Biochemist: Which surface does this nanobody cover on its target, the transport-associated OB type 1 domain-containing protein from Helicobacter?

Structural biologist: A patch made mostly of strands, with a few loop residues. All the structures are predicted, and every verdict on binding is computed from them rather than measured.

Biochemist: The target sequence is: MNQLKAQIISLQESENILFIKMSAQDYCFSAVGLGGDYVLWEQVDLCFKESDVMLAHPKSAGLISARNKFLSPILHIEHNGVLARVEFDVLETKVCALITYEALRELQVEQHDKFYWFVKSSDLIVQKRA

The starting binder, numbered sequentially rather than by an antibody scheme, is: QVQLQESGGGLVQPGGSLRLSCAASGSLSSFYMIGWYRQAPGKQRELVAAIFERAGEEYADSVKGRFTISRDNAKNTVYLQMNSLKPEDTAVYYCTALRRDDNRFYWGQGTQVTVSS

Modelled complex:
């Protein structure tokens, strides 16, 4: 589970659907959720599964529906022949992606390379801080 | 690469006015958001005013009715008109923009605004 400290910078609601923009480090994340009691500038925890993180080769980054798309260097890769975990350097924190080993090989993912990683707004979880 | 250049800061008496400008190196349409944050000594950086692509203008409660944000798309420039200035408005004012292509905030170098009698 990836977890980042974030601050809400935009809230837009239509009916019971909420579109939330948040700053984490110097990056903006967007999440979609059902209504709630979020307030502008609130400090929150931004959570998402490592298996919900997708990669794209820098040369094949096109227009995609995922709103959370970033380019980061890879710090570490580990695999067991079926699954691969890719750890990205996201400034003062780390983001991990869990992909298949087959995908790792086909994309030719290597340590210290820069790759796009992305996650859909509907796959982000915004947790209020106690 | 995004470059943001602030201008218009300075020393002003309480009740006075200043107009800040922020010139962007490219089209303003490349940003989801562009606006102004400020940081006073010993305080956290806070939003002052911003223009969002879909939501219009947002202001901090402390500046509503006194500050107005506007833009000139032909000049790729955003303005902050600051009226009825108070000593608590003293801070370094930063232009900031959220670029659509990489979801990253970019910042200018800042311009000092000092409100003092």

That is our first baseline. Could you estimate whether R104->F in the binder strengthens, weakens or preserves binding?

Structural biologist: Weakens, by this estimate. In the baseline, this CDR3 arginine lies against the target's D26 and Y27. With phenylalanine, the binder has no reliable placement. A nonpolar ring may suit the acidic D26 less well than a positive side chain does.

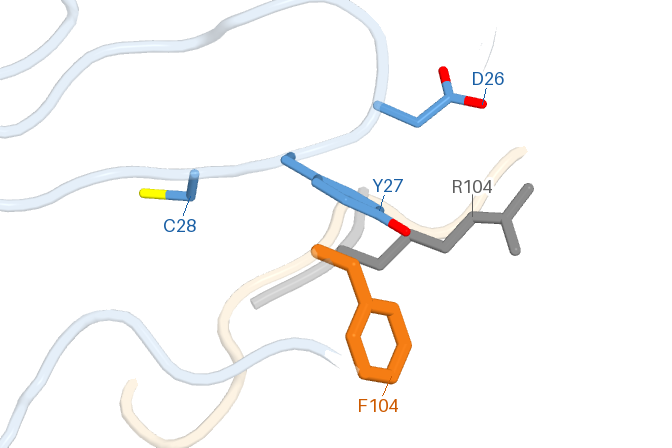
R104->F near target D26, Y27 and C28, with the old side chain gray, the new one orange and target residues blue. In every panel, a dashed line is a polar contact in that particular model; the text follows the consensus of the predictions, so the two can differ.

Biochemist: Would Y32->R in CDR1 disrupt binding?

Structural biologist: No, predicted binding looks undisturbed. The tyrosine only grazes the target's K21. Arginine brings a positive charge near the target's R67, apparently at little cost. The baseline stays.

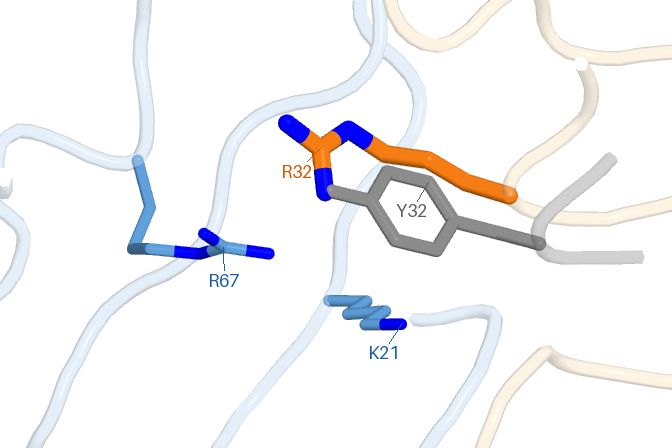
Y32->R with target K21 and R67.

Biochemist: Should F52->W in CDR2 together with N103->G in CDR3 be considered a gain-of-binding variant?

Structural biologist: No, the predicted loss is large, and the pose becomes uncertain. In the baseline, F52 just brushes the target's S10. N103 does much more: it pairs backbone to backbone with target C28, hydrogen bonds to the backbone of R67 and K69, and rests against F70. Removing its side chain is the likelier culprit, but this variant cannot separate the two changes.

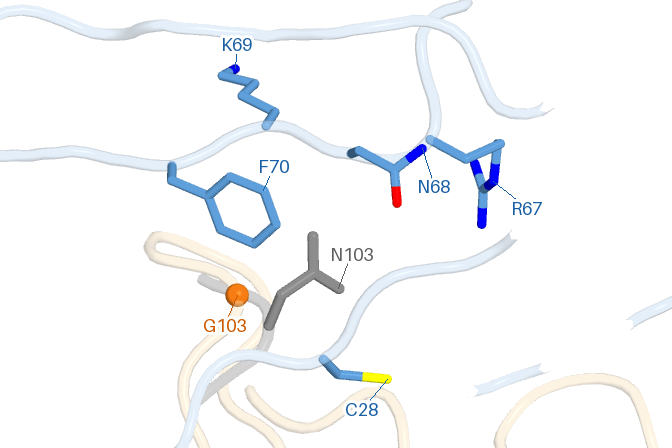
N103->G with target C28, R67, N68, K69 and F70.

Biochemist: Can I order N103->S alone without worrying about losing binding?

Structural biologist: No, predicted binding drops sharply, again without a trustworthy pose. Serine can hydrogen bond, but it is probably too short to replace an amide that reaches the target backbone at both R67 and K69.

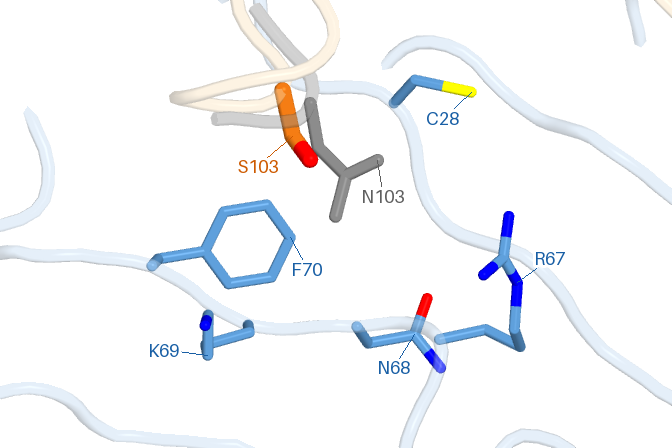
N103->S with target C28, R67, N68, K69 and F70.

Biochemist: Is E58->T in CDR2 expected to increase affinity?

Structural biologist: Yes, an increase is expected. Glutamate hardly reaches the target's L40, whereas threonine sits against its W41. A short, uncharged side chain with a methyl group plausibly suits this hydrophobic spot better. This variant becomes the baseline.

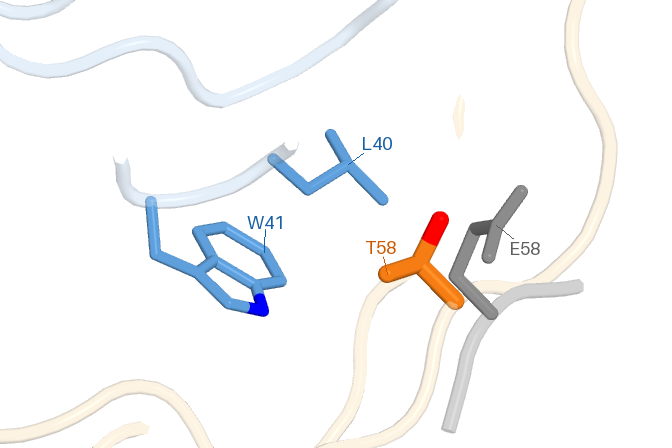
E58->T with target L40 and W41.

Biochemist: What does R100->E in CDR3 do to the strength of the complex?

Structural biologist: Weakens it, in the prediction. Arginine has no consistent target contact here. Glutamate forms a salt bridge with the target's R67, and the binder's Y32 comes to lie against target K21. Those gains don't explain the loss, and the baseline keeps R100.

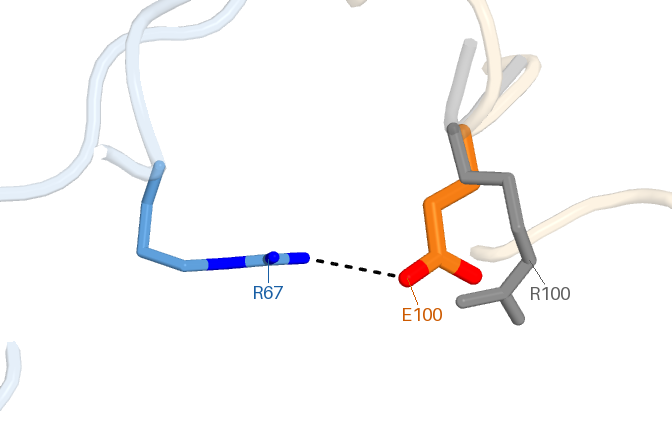
R100->E with target R67.

Biochemist: What is your best estimate for F52->W on its own?

Structural biologist: It strengthens binding, by this estimate. In the current baseline, phenylalanine contacts the target's I9 and S10. Tryptophan keeps both and also reaches K21, so the larger ring probably covers more of these strands. That points further to N103->G as the trouble in the earlier pair. W52 joins T58 in the baseline.

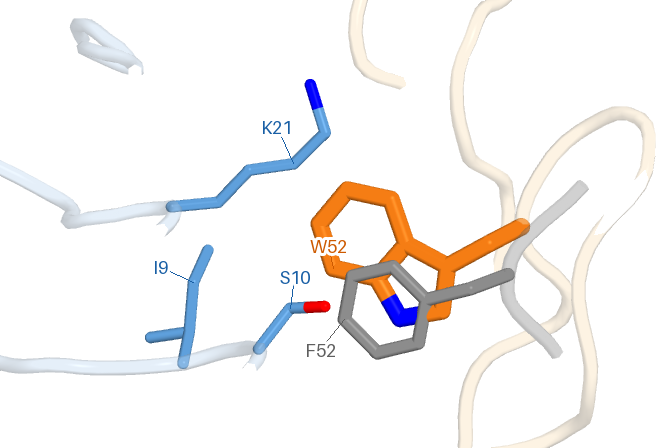
F52->W with target I9, S10 and K21.

Biochemist: With W52 in place, would R100->E disrupt binding?

Structural biologist: Yes, predicted binding is weaker. This time neither arginine nor glutamate holds a lasting contact with the target. The binder's Y32 gains a hydrogen bond to target K21, which leaves the decline unexplained. We keep the baseline.

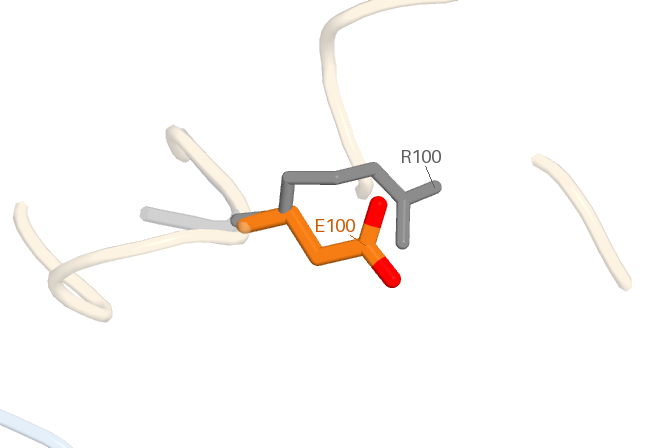
R100->E, with no target residue close enough to be drawn.

Biochemist: Should Y32->R count as a gain-of-binding variant on this baseline?

Structural biologist: No, it is neutral in the prediction. Tyrosine now skims the target's R67, and arginine again puts a like charge beside it. Perhaps these flexible side chains have room to accommodate each other. The change is not kept.

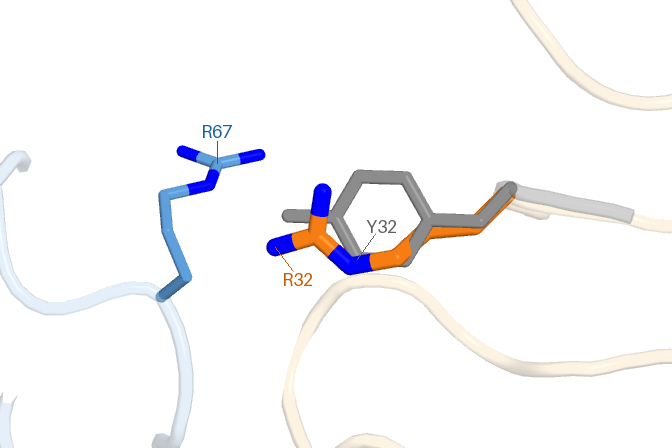
Y32->R with target R67.

Biochemist: Can I order L98->V with D101->I, both in CDR3, without risking binding?

Structural biologist: Yes, the model says binding should improve. Valine keeps leucine's contact with the target's C28, and isoleucine, like aspartate, only glances off its K69 and Y116. The gains lie elsewhere: the binder's Y32 and W52 now meet target C28, and its framework L47 meets target I9. The binder may be seating more closely, though neither change can take the credit alone. Both enter the baseline.

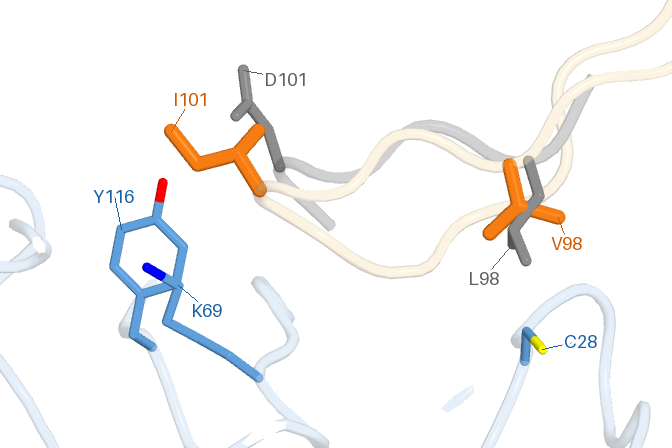
L98->V and D101->I with target C28, K69 and Y116.

Biochemist: Is Y59->Q in CDR2 combined with N103->E expected to increase affinity?

Structural biologist: No, a large decrease is expected, and the model finds no convincing arrangement. Y59 has only a marginal contact with the target's W41, while N103 still bonds to the backbone of C28, R67 and K69. Glutamate is longer and lacks the amide's hydrogen bond donor, so I suspect that change, although the pair doesn't isolate it.

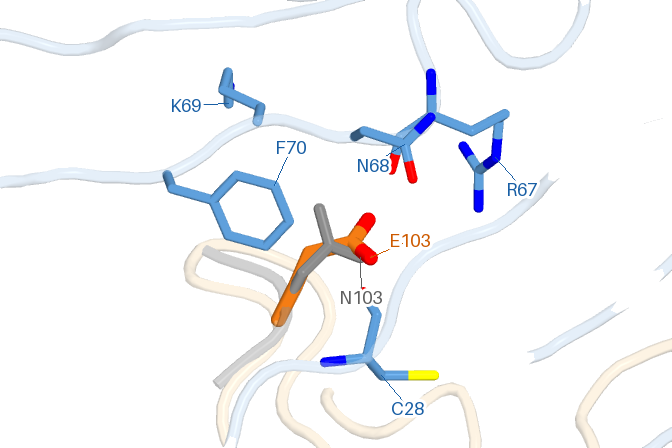
N103->E with target C28, R67, N68, K69 and F70.

Biochemist: What does G56->S in CDR2 do to the complex?

Structural biologist: Nothing notable to its predicted strength. Neither residue engages the target consistently. The binder's Y32 picks up contacts with target K21 and R67, and its I101 with target Y116, but with no evident benefit. G56 stays.

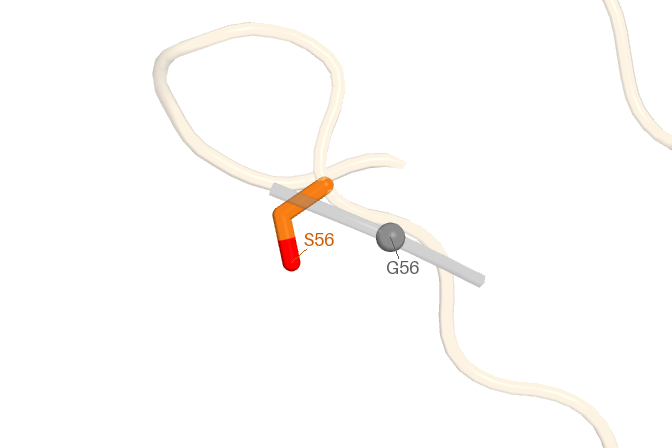
G56->S, with no target residue near enough to be drawn.

Biochemist: Now that V98 and I101 are nearby, would you estimate that R100->E strengthens, weakens or preserves binding?

Structural biologist: Preserves it, by this estimate. Arginine still has no regular partner on the target, and glutamate again forms the salt bridge with R67. An exposed ion pair may gain little over contact with water, though that doesn't account for the earlier losses. The baseline is unchanged.

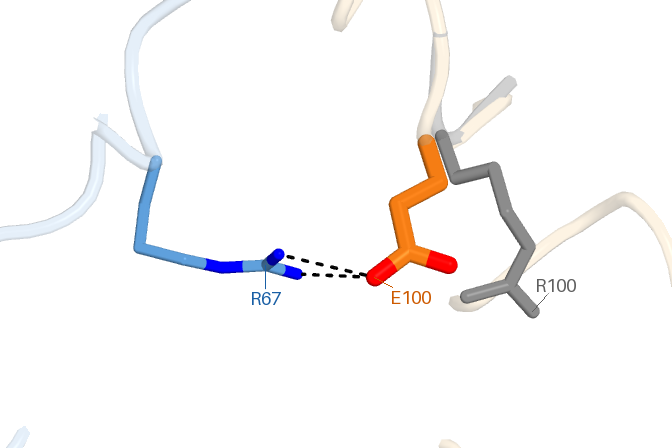
R100->E with target R67.

Biochemist: Would N103->K disrupt binding?

Structural biologist: Yes, severely, according to the prediction. Lysine retains the backbone pairing with target C28, the bond to the R67 backbone and the contact with F70. However, it loses the bond to K69 and places a positive charge near R67, and the binder's T58 comes away from target W41. With smaller, acidic and basic replacements all faring badly, I infer that this site needs asparagine's particular length and hydrogen bonding.

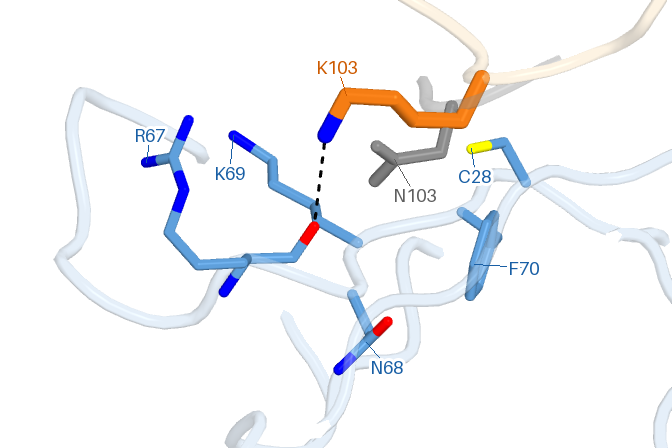
N103->K with target C28, R67, N68, K69 and F70.

Biochemist: Should Y32->I in CDR1 with R54->D in CDR2 be considered a gain-of-binding variant?

Structural biologist: Yes, it gains predicted binding. Tyrosine rests against the target's C28, whereas isoleucine makes only light contact with C28 and R67. Aspartate, like the arginine before it, just grazes target Q12. Meanwhile, the binder's E53 gains a salt bridge with target R67, although the binder's R100 also ends up near that positive charge. A smaller residue at 32 might make room, or a more acidic CDR2 might attract R67, but their effects cannot be separated. Both are kept.

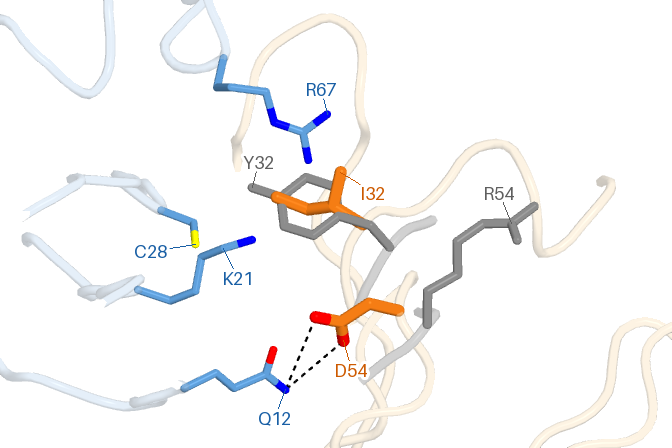
Y32->I and R54->D with target Q12, K21, C28 and R67.

Biochemist: Which design comes out best overall?

Structural biologist: That last variant, carrying Y32->I, F52->W, R54->D, E58->T, L98->V and D101->I. Its modelled interface is confident, and it is predicted to bind far better than the start.

Its sequence is: QVQLQESGGGLVQPGGSLRLSCAASGSLSSFIMIGWYRQAPGKQRELVAAIWEDAGETYADSVKGRFTISRDNAKNTVYLQMNSLKPEDTAVYYCTAVRRIDNRFYWGQGTQVTVSS

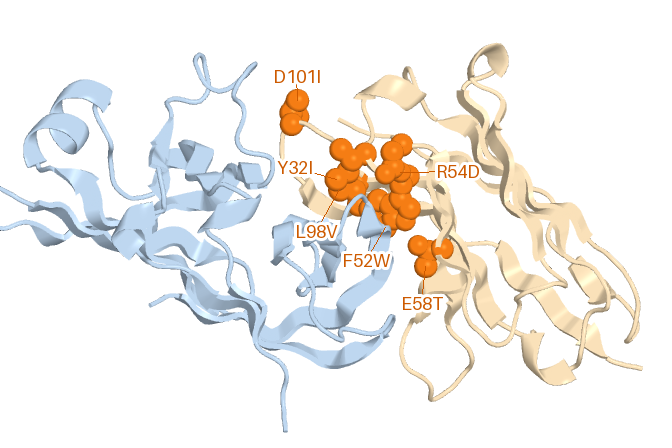
The whole final complex, with the target pale blue, the binder pale orange and side chains that differ from the start as orange spheres.

Biochemist: So what does this target want from a binder?

Structural biologist: The predictions favor a CDR3 anchored to the target's backbone. That means asparagine at binder position 103, bonding to C28, R67 and K69. Next to it, R104 lies against target Y27, and the aromatic F105 covers S23, D26, Y27 and C28 while pairing with the backbone of D26. The binder's framework W107 adds a hydrogen bond to D26.

They also favor a large aromatic at binder position 52, spanning target I9, S10, K21 and C28. At 58 they prefer a small, uncharged threonine, which ends up against target L40 and W41 and bonded to the backbone of I9. The hydrophobic binder residues L47 and V98 cover target I9 and W41, and C28, respectively, and the binder's E53 offers an acid to target R67. V98 with I101, and I32 with D54, are supported only as pairs.

The predictions argue against replacing the binder's N103 or putting phenylalanine at 104. Nor do they reward every added contact: glutamate at 100 never improves predicted binding, even when it forms a salt bridge.